Biochemist: The target is an HTH asnC-type domain-containing protein from Bacteroidota: MDKLDQTDRKILQLLQQDCRITIKELSEKLYLSNTPVYERVKKLERNGIIKNYVAVLDPEKIDKSMVVFISVSITKHTRDVVEQLRNDALALPEVMEFYITSGSFDAMMKIMVKDMHAFQFFLQEKLSTLEYITRFNSTFVISSSDKIGYDL

The starting binder is a nanobody: QVQLVESGGGSAQPGGSLRLSCAVSGSISSFLRMGWFRQAPGKQRELVARIFRARGRINYADSVKGRFTISRDNGWNTVYLQSNSLKPEDSAVYYCNVFELGSSGKDGRDYWGQGTQVTVSS

Where do they meet?

Structural biologist: Structures and binding effects here are computed predictions, with no experimental measurements behind them. Numbering runs sequentially along each chain, without an antibody scheme. The site spans a helical stretch of the target, including Gln124 and Ser128, a loop carrying Glu131, and a strand from Thr134 to Phe140. The nanobody's CDR1 and CDR2 loops meet the helical stretch, CDR2 also reaches Glu131, and CDR3 pairs with the strand through backbone hydrogen bonds.

Biochemist: What does the candidate with Arg50→His in CDR2 do?

Structural biologist: It is less likely to bind, by the model, so the starting sequence remains the working design. Arg50 forms a salt bridge with target Glu131, whereas the histidine variant cannot be placed reliably. A shorter, mostly uncharged ring may fit poorly beside that glutamate.

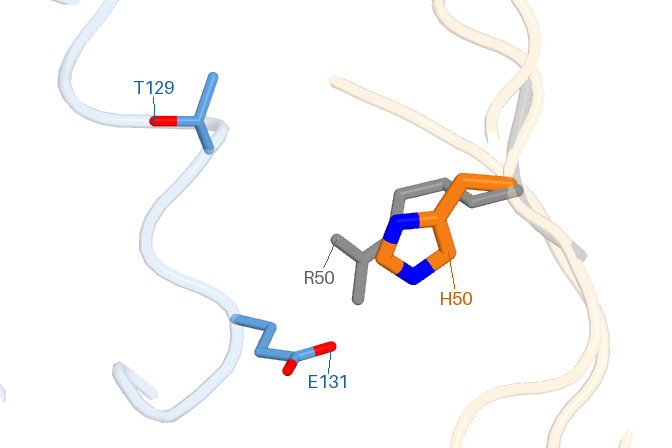
Arg50→His laid onto the earlier design's pose, with the old side chain gray, the new one orange, and target Thr129 and Glu131 blue. In every panel, a dashed line is a polar contact in that particular model; only those that persist from model to model count as bonds in the text.

Biochemist: How about Gly108→Ala, Arg109→Tyr and Asp110→Glu together in CDR3?

Structural biologist: Predicted affinity increases, and this becomes the working design. Positions 108 and 110 keep their backbone bonds to target Phe136 and Thr134. Alanine adds a methyl group against Phe136, and tyrosine rests on target Arg135, which the old arginine only grazed. Binder Arg33 and Asp107 also gain hydrogen bonds to the target backbone at Glu131 and Ser138. Closer packing and less repulsion between positive charges may help, but no single substitution can take the credit.

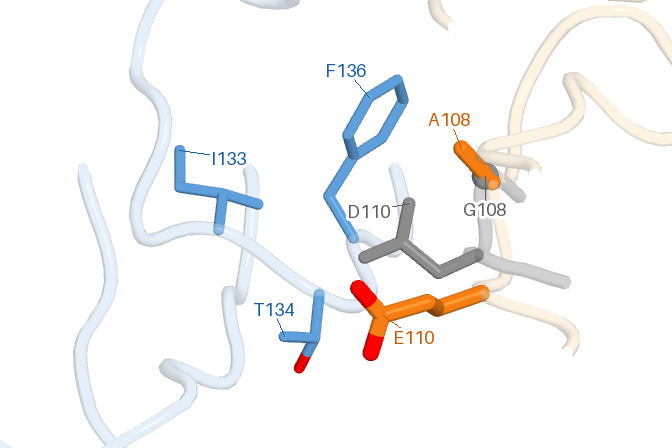
Gly108→Ala and Asp110→Glu with target Ile133, Thr134 and Phe136.

Biochemist: And Leu32→Ala in CDR1?

Structural biologist: The modelled interaction gets weaker, so leucine stays. It nestles against target Gln124, Ser128 and Phe136, while alanine hardly reaches the first two and loses the third. Binder Phe99 also loses contact with target Ile133, and binder Lys106 its hydrogen bonds to Ser138. Leucine's bulk probably helps seat the nanobody across helix and strand.

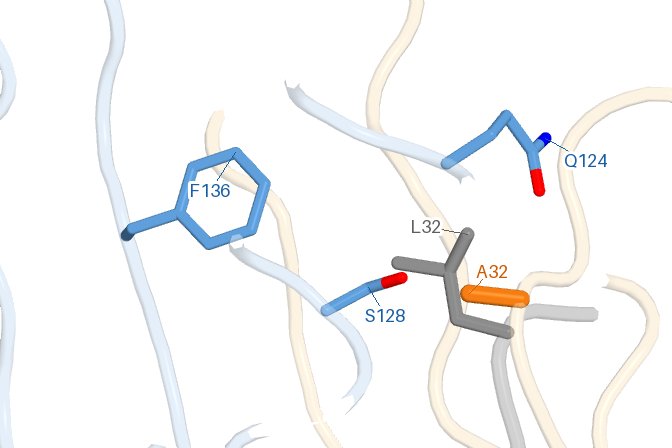
Leu32→Ala with target Gln124, Ser128 and Phe136.

Biochemist: What happens with Ala108→Thr plus Glu110→Tyr in CDR3?

Structural biologist: The pair is predicted to be strongly deleterious and is dropped. Ala108 and Glu110 bond to the target backbone at Phe136 and Thr134, but the candidate has no dependable binding geometry. A branched threonine or a bulky tyrosine could disturb the strand pairing; their effects cannot be separated.

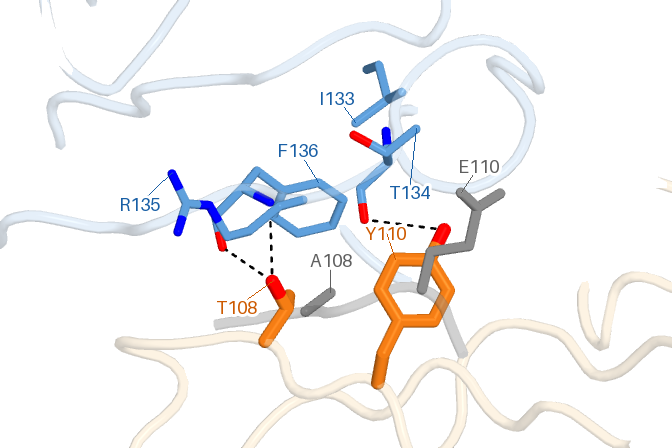
Ala108→Thr and Glu110→Tyr with target Ile133, Thr134, Arg135 and Phe136.

Biochemist: Back in CDR1, what about Leu32→His?

Structural biologist: Predicted affinity decreases sharply, and leucine is retained. The model settles on no convincing arrangement for this complex. I infer that a polar, flat ring is a poor replacement for an aliphatic side chain between target Gln124, Ser128 and Phe136.

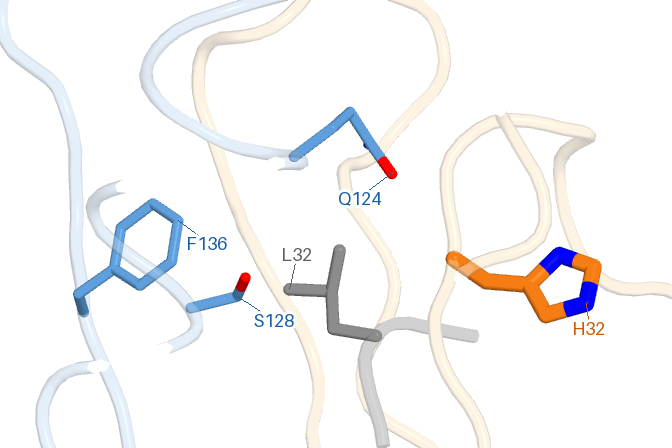
Leu32→His with target Gln124, Ser128 and Phe136.

Biochemist: How does Arg53→Ser in CDR2 fare?

Structural biologist: It is predicted to be neutral, and the working design keeps arginine. Either side chain only brushes target Gln124, so in this background there seems little to lose by shortening it.

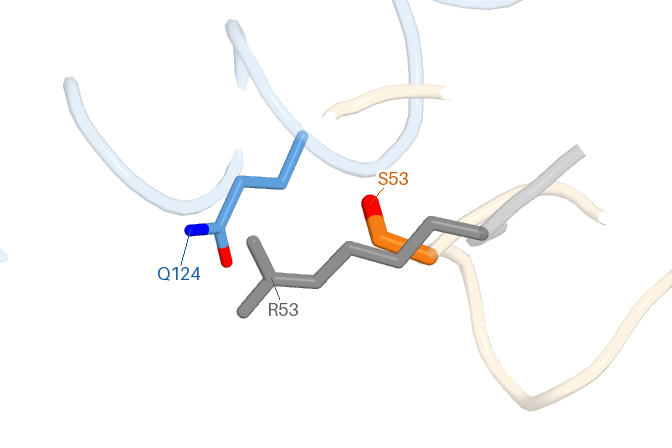
Arg53→Ser with target Gln124.

Biochemist: Suppose Arg50→Tyr in CDR2 comes with Leu101→Met in CDR3?

Structural biologist: That candidate is far inferior by the score, and neither substitution is kept. Arg50 pairs with target Glu131 and Leu101 lies against Phe136; where their replacements sit is uncertain. A large ring may be awkward at 50, or flexible methionine may pack less well at 101, or both.

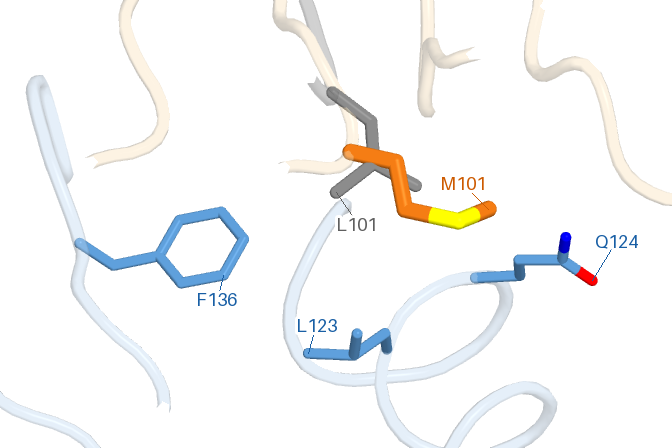
Leu101→Met with target Leu123, Gln124 and Phe136.

Biochemist: What comes of Lys106→Val in CDR3?

Structural biologist: The modelled interaction gets stronger, so valine joins the working design. Lysine leans on target Phe140, whereas valine contacts Phe119, Leu123, Ser138 and Phe140. The backbone-to-backbone bond with Ser138 goes, though another hydrogen bond from the binder backbone to that serine remains. A compact hydrophobic side chain appears to suit this largely nonpolar patch better than a long, charged one.

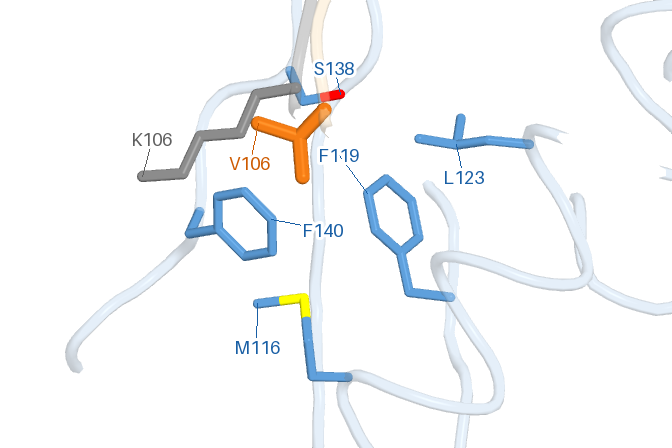
Lys106→Val with target Met116, Phe119, Leu123, Ser138 and Phe140.

Biochemist: And Ala54→Tyr in CDR2?

Structural biologist: By the model, this candidate is less likely to bind, so alanine stays. Both residues touch target Glu125, but with tyrosine, neighbouring binder Arg53 loses the hydrogen bond and packing it now has with target Gln124. The larger ring may displace its neighbour without finding a new partner itself.

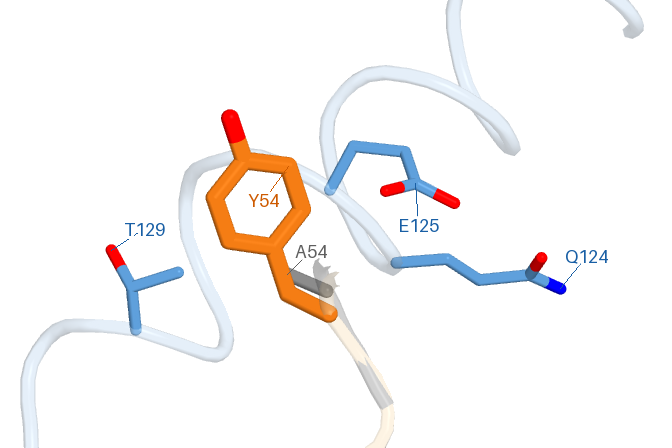
Ala54→Tyr with target Gln124, Glu125 and Thr129.

Biochemist: What does Gly102→Asp do in CDR3?

Structural biologist: It is predicted to be beneficial and is carried forward. Neither residue makes lasting contact with the target, so the contacts do not explain the gain. Replacing glycine might restrict the loop's flexibility, but that is conjecture.

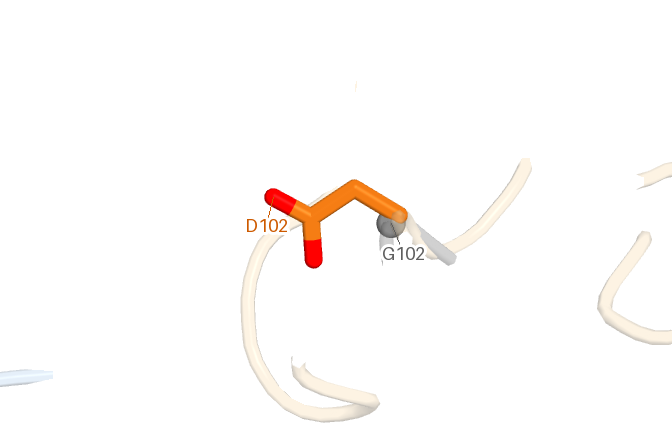
Gly102→Asp, with no target residue close enough to be drawn.

Biochemist: How about Ala108→Phe in the same loop?

Structural biologist: The modelled interaction gets much weaker, and alanine remains. Ala108 both bonds to and lies against target Phe136, while the phenylalanine variant has no trustworthy placement. There is probably room for a methyl group but little more, which would also fit the earlier candidate containing threonine.

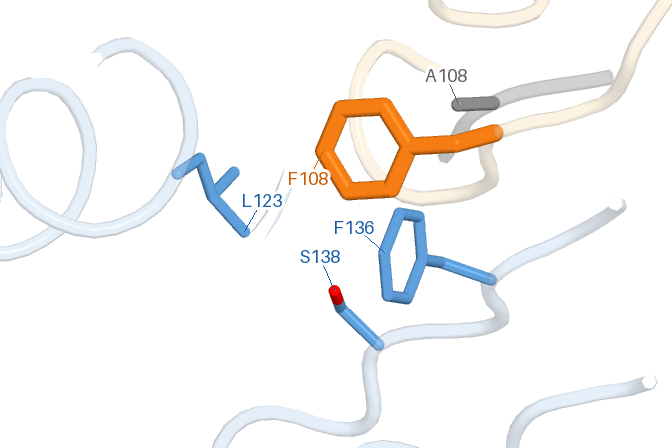
Ala108→Phe with target Leu123, Phe136 and Ser138.

Biochemist: And Ile28→Phe in CDR1?

Structural biologist: Predicted affinity is essentially unchanged, so isoleucine is kept. Neither side chain engages the target consistently, which presumably leaves the ring nothing to add.

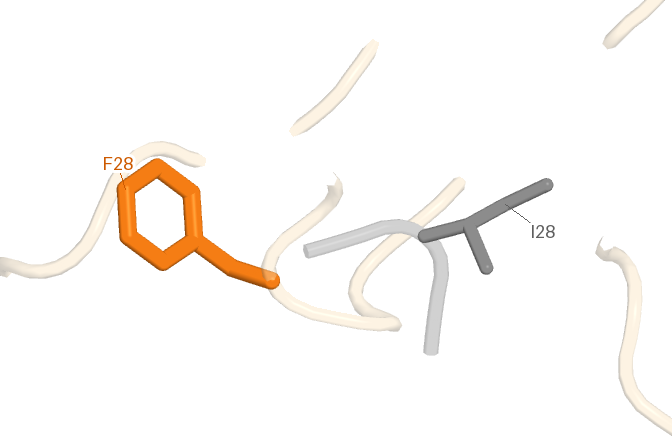
Ile28→Phe, with the old binder laid onto the new pose and no target residue near enough to show.

Biochemist: What about Arg55→Asp in CDR2 with Glu100→Ala in CDR3?

Structural biologist: This candidate is superior by the score and becomes the working design. Position 55 trades a glancing contact with target Glu125 for one with Thr129, and position 100 has no persistent target contact before or after. The larger changes lie elsewhere. Binder Arg53 gains a salt bridge to target Glu125 and shifts its Gln124 hydrogen bond to that residue's backbone. Binder Arg57 bonds to the backbone of Thr129, while binder Arg33 lets go of Glu131. The altered charges may let CDR2 settle differently, though neither substitution is isolated.

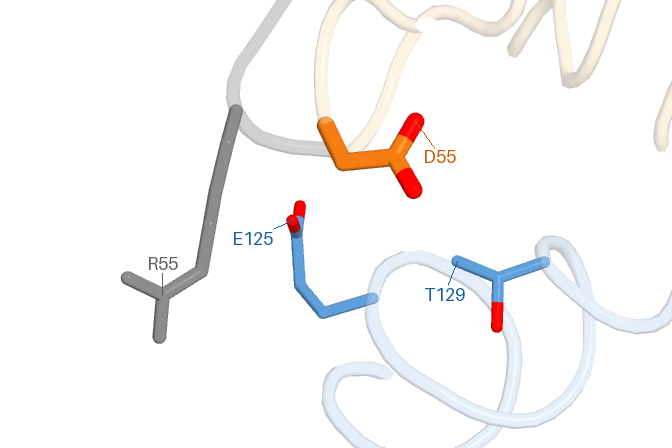
Arg55→Asp with target Glu125 and Thr129.

Biochemist: How do Arg50→Ile and Phe52→Ile fare together in CDR2?

Structural biologist: The candidate is about as likely to bind, by the model, and is not adopted. Ile50 lies against target Glu131 in place of the salt bridge. Ile52 keeps phenylalanine's contact with target Thr129 but loses Glu131. Meanwhile, binder Arg33 regains its hydrogen bond and packing with Glu131, and binder Asn59 bonds to it too. These may compensate, so the salt bridge looks replaceable in this combination.

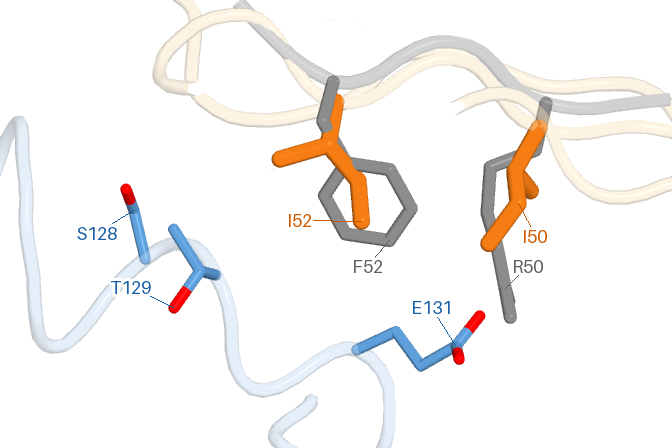
Arg50→Ile and Phe52→Ile with target Ser128, Thr129 and Glu131.

Biochemist: And Ser30→Trp in CDR1?

Structural biologist: The substitution is predicted to be neutral, so serine stays. Tryptophan rests on target Gln124, which serine scarcely reaches, and binder Arg33 gains a bond to the Glu131 backbone. However, binder Arg53 loses its bond to the Gln124 backbone and its salt bridge with Glu125. The gains and losses plausibly cancel.

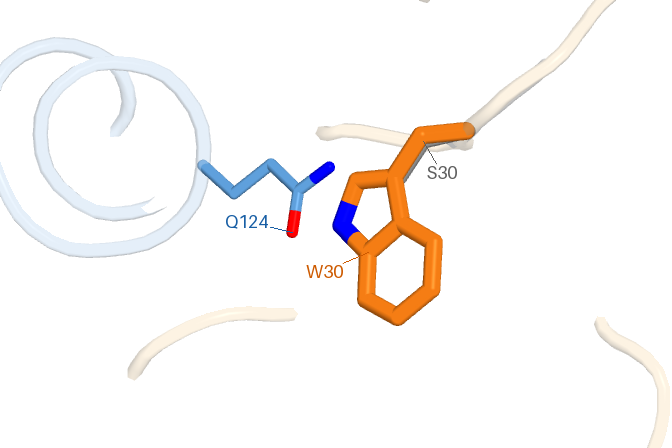
Ser30→Trp with target Gln124.

Biochemist: Which design comes out best overall?

Structural biologist: The one carrying Arg55→Asp, Glu100→Ala, Gly102→Asp, Lys106→Val, Gly108→Ala, Arg109→Tyr and Asp110→Glu. By the model, it is far more likely to bind than the starting nanobody, and its interface is confidently predicted.

Its sequence is: QVQLVESGGGSAQPGGSLRLSCAVSGSISSFLRMGWFRQAPGKQRELVARIFRADGRINYADSVKGRFTISRDNGWNTVYLQSNSLKPEDSAVYYCNVFALDSSGVDAYEYWGQGTQVTVSS

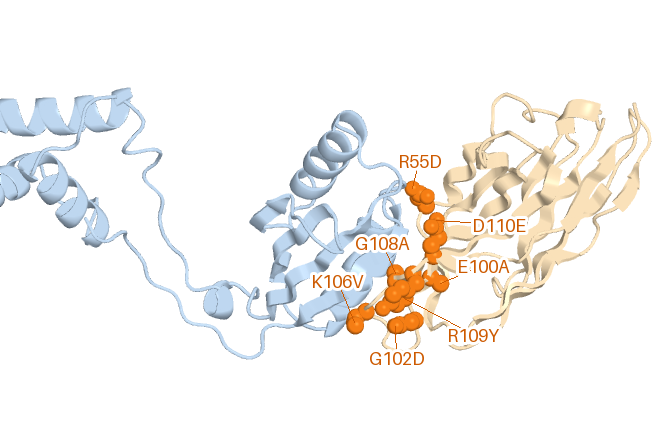
The whole final complex, with the target pale blue, the binder pale orange, and side chains that differ from the start as orange spheres.

Biochemist: So what does this target want from a binder?

Structural biologist: The predictions favor a CDR3 whose backbone pairs with target Thr134 and Phe136, with a small residue at binder 108 and a compact hydrophobic one at 106, facing target Phe119, Leu123 and Phe140. Binder Phe99 and Leu101 add nonpolar contact around Phe136, Asp107 and Tyr109 hydrogen-bond to target Asn137, and the tyrosine also covers Arg135. Ala108, Tyr109 and Glu110 are supported as a group, as are Asp55 and Ala100; Asp102 is favored without an evident contact.

Along the helical stretch and loop, they favor leucine at binder 32 and a small residue at 54, leaving Arg53 free to reach target Gln124 and Glu125. Target Glu131 accepts arginine at binder 50, or isoleucine when paired with Ile52.

They argue against shrinking Leu32 or making it histidine, and against large rings at 54 or 108. Rings at 50 also look unfavorable, though only histidine appears there as a lone substitution. Added aromatic bulk at 28 or 30 brings no predicted gain.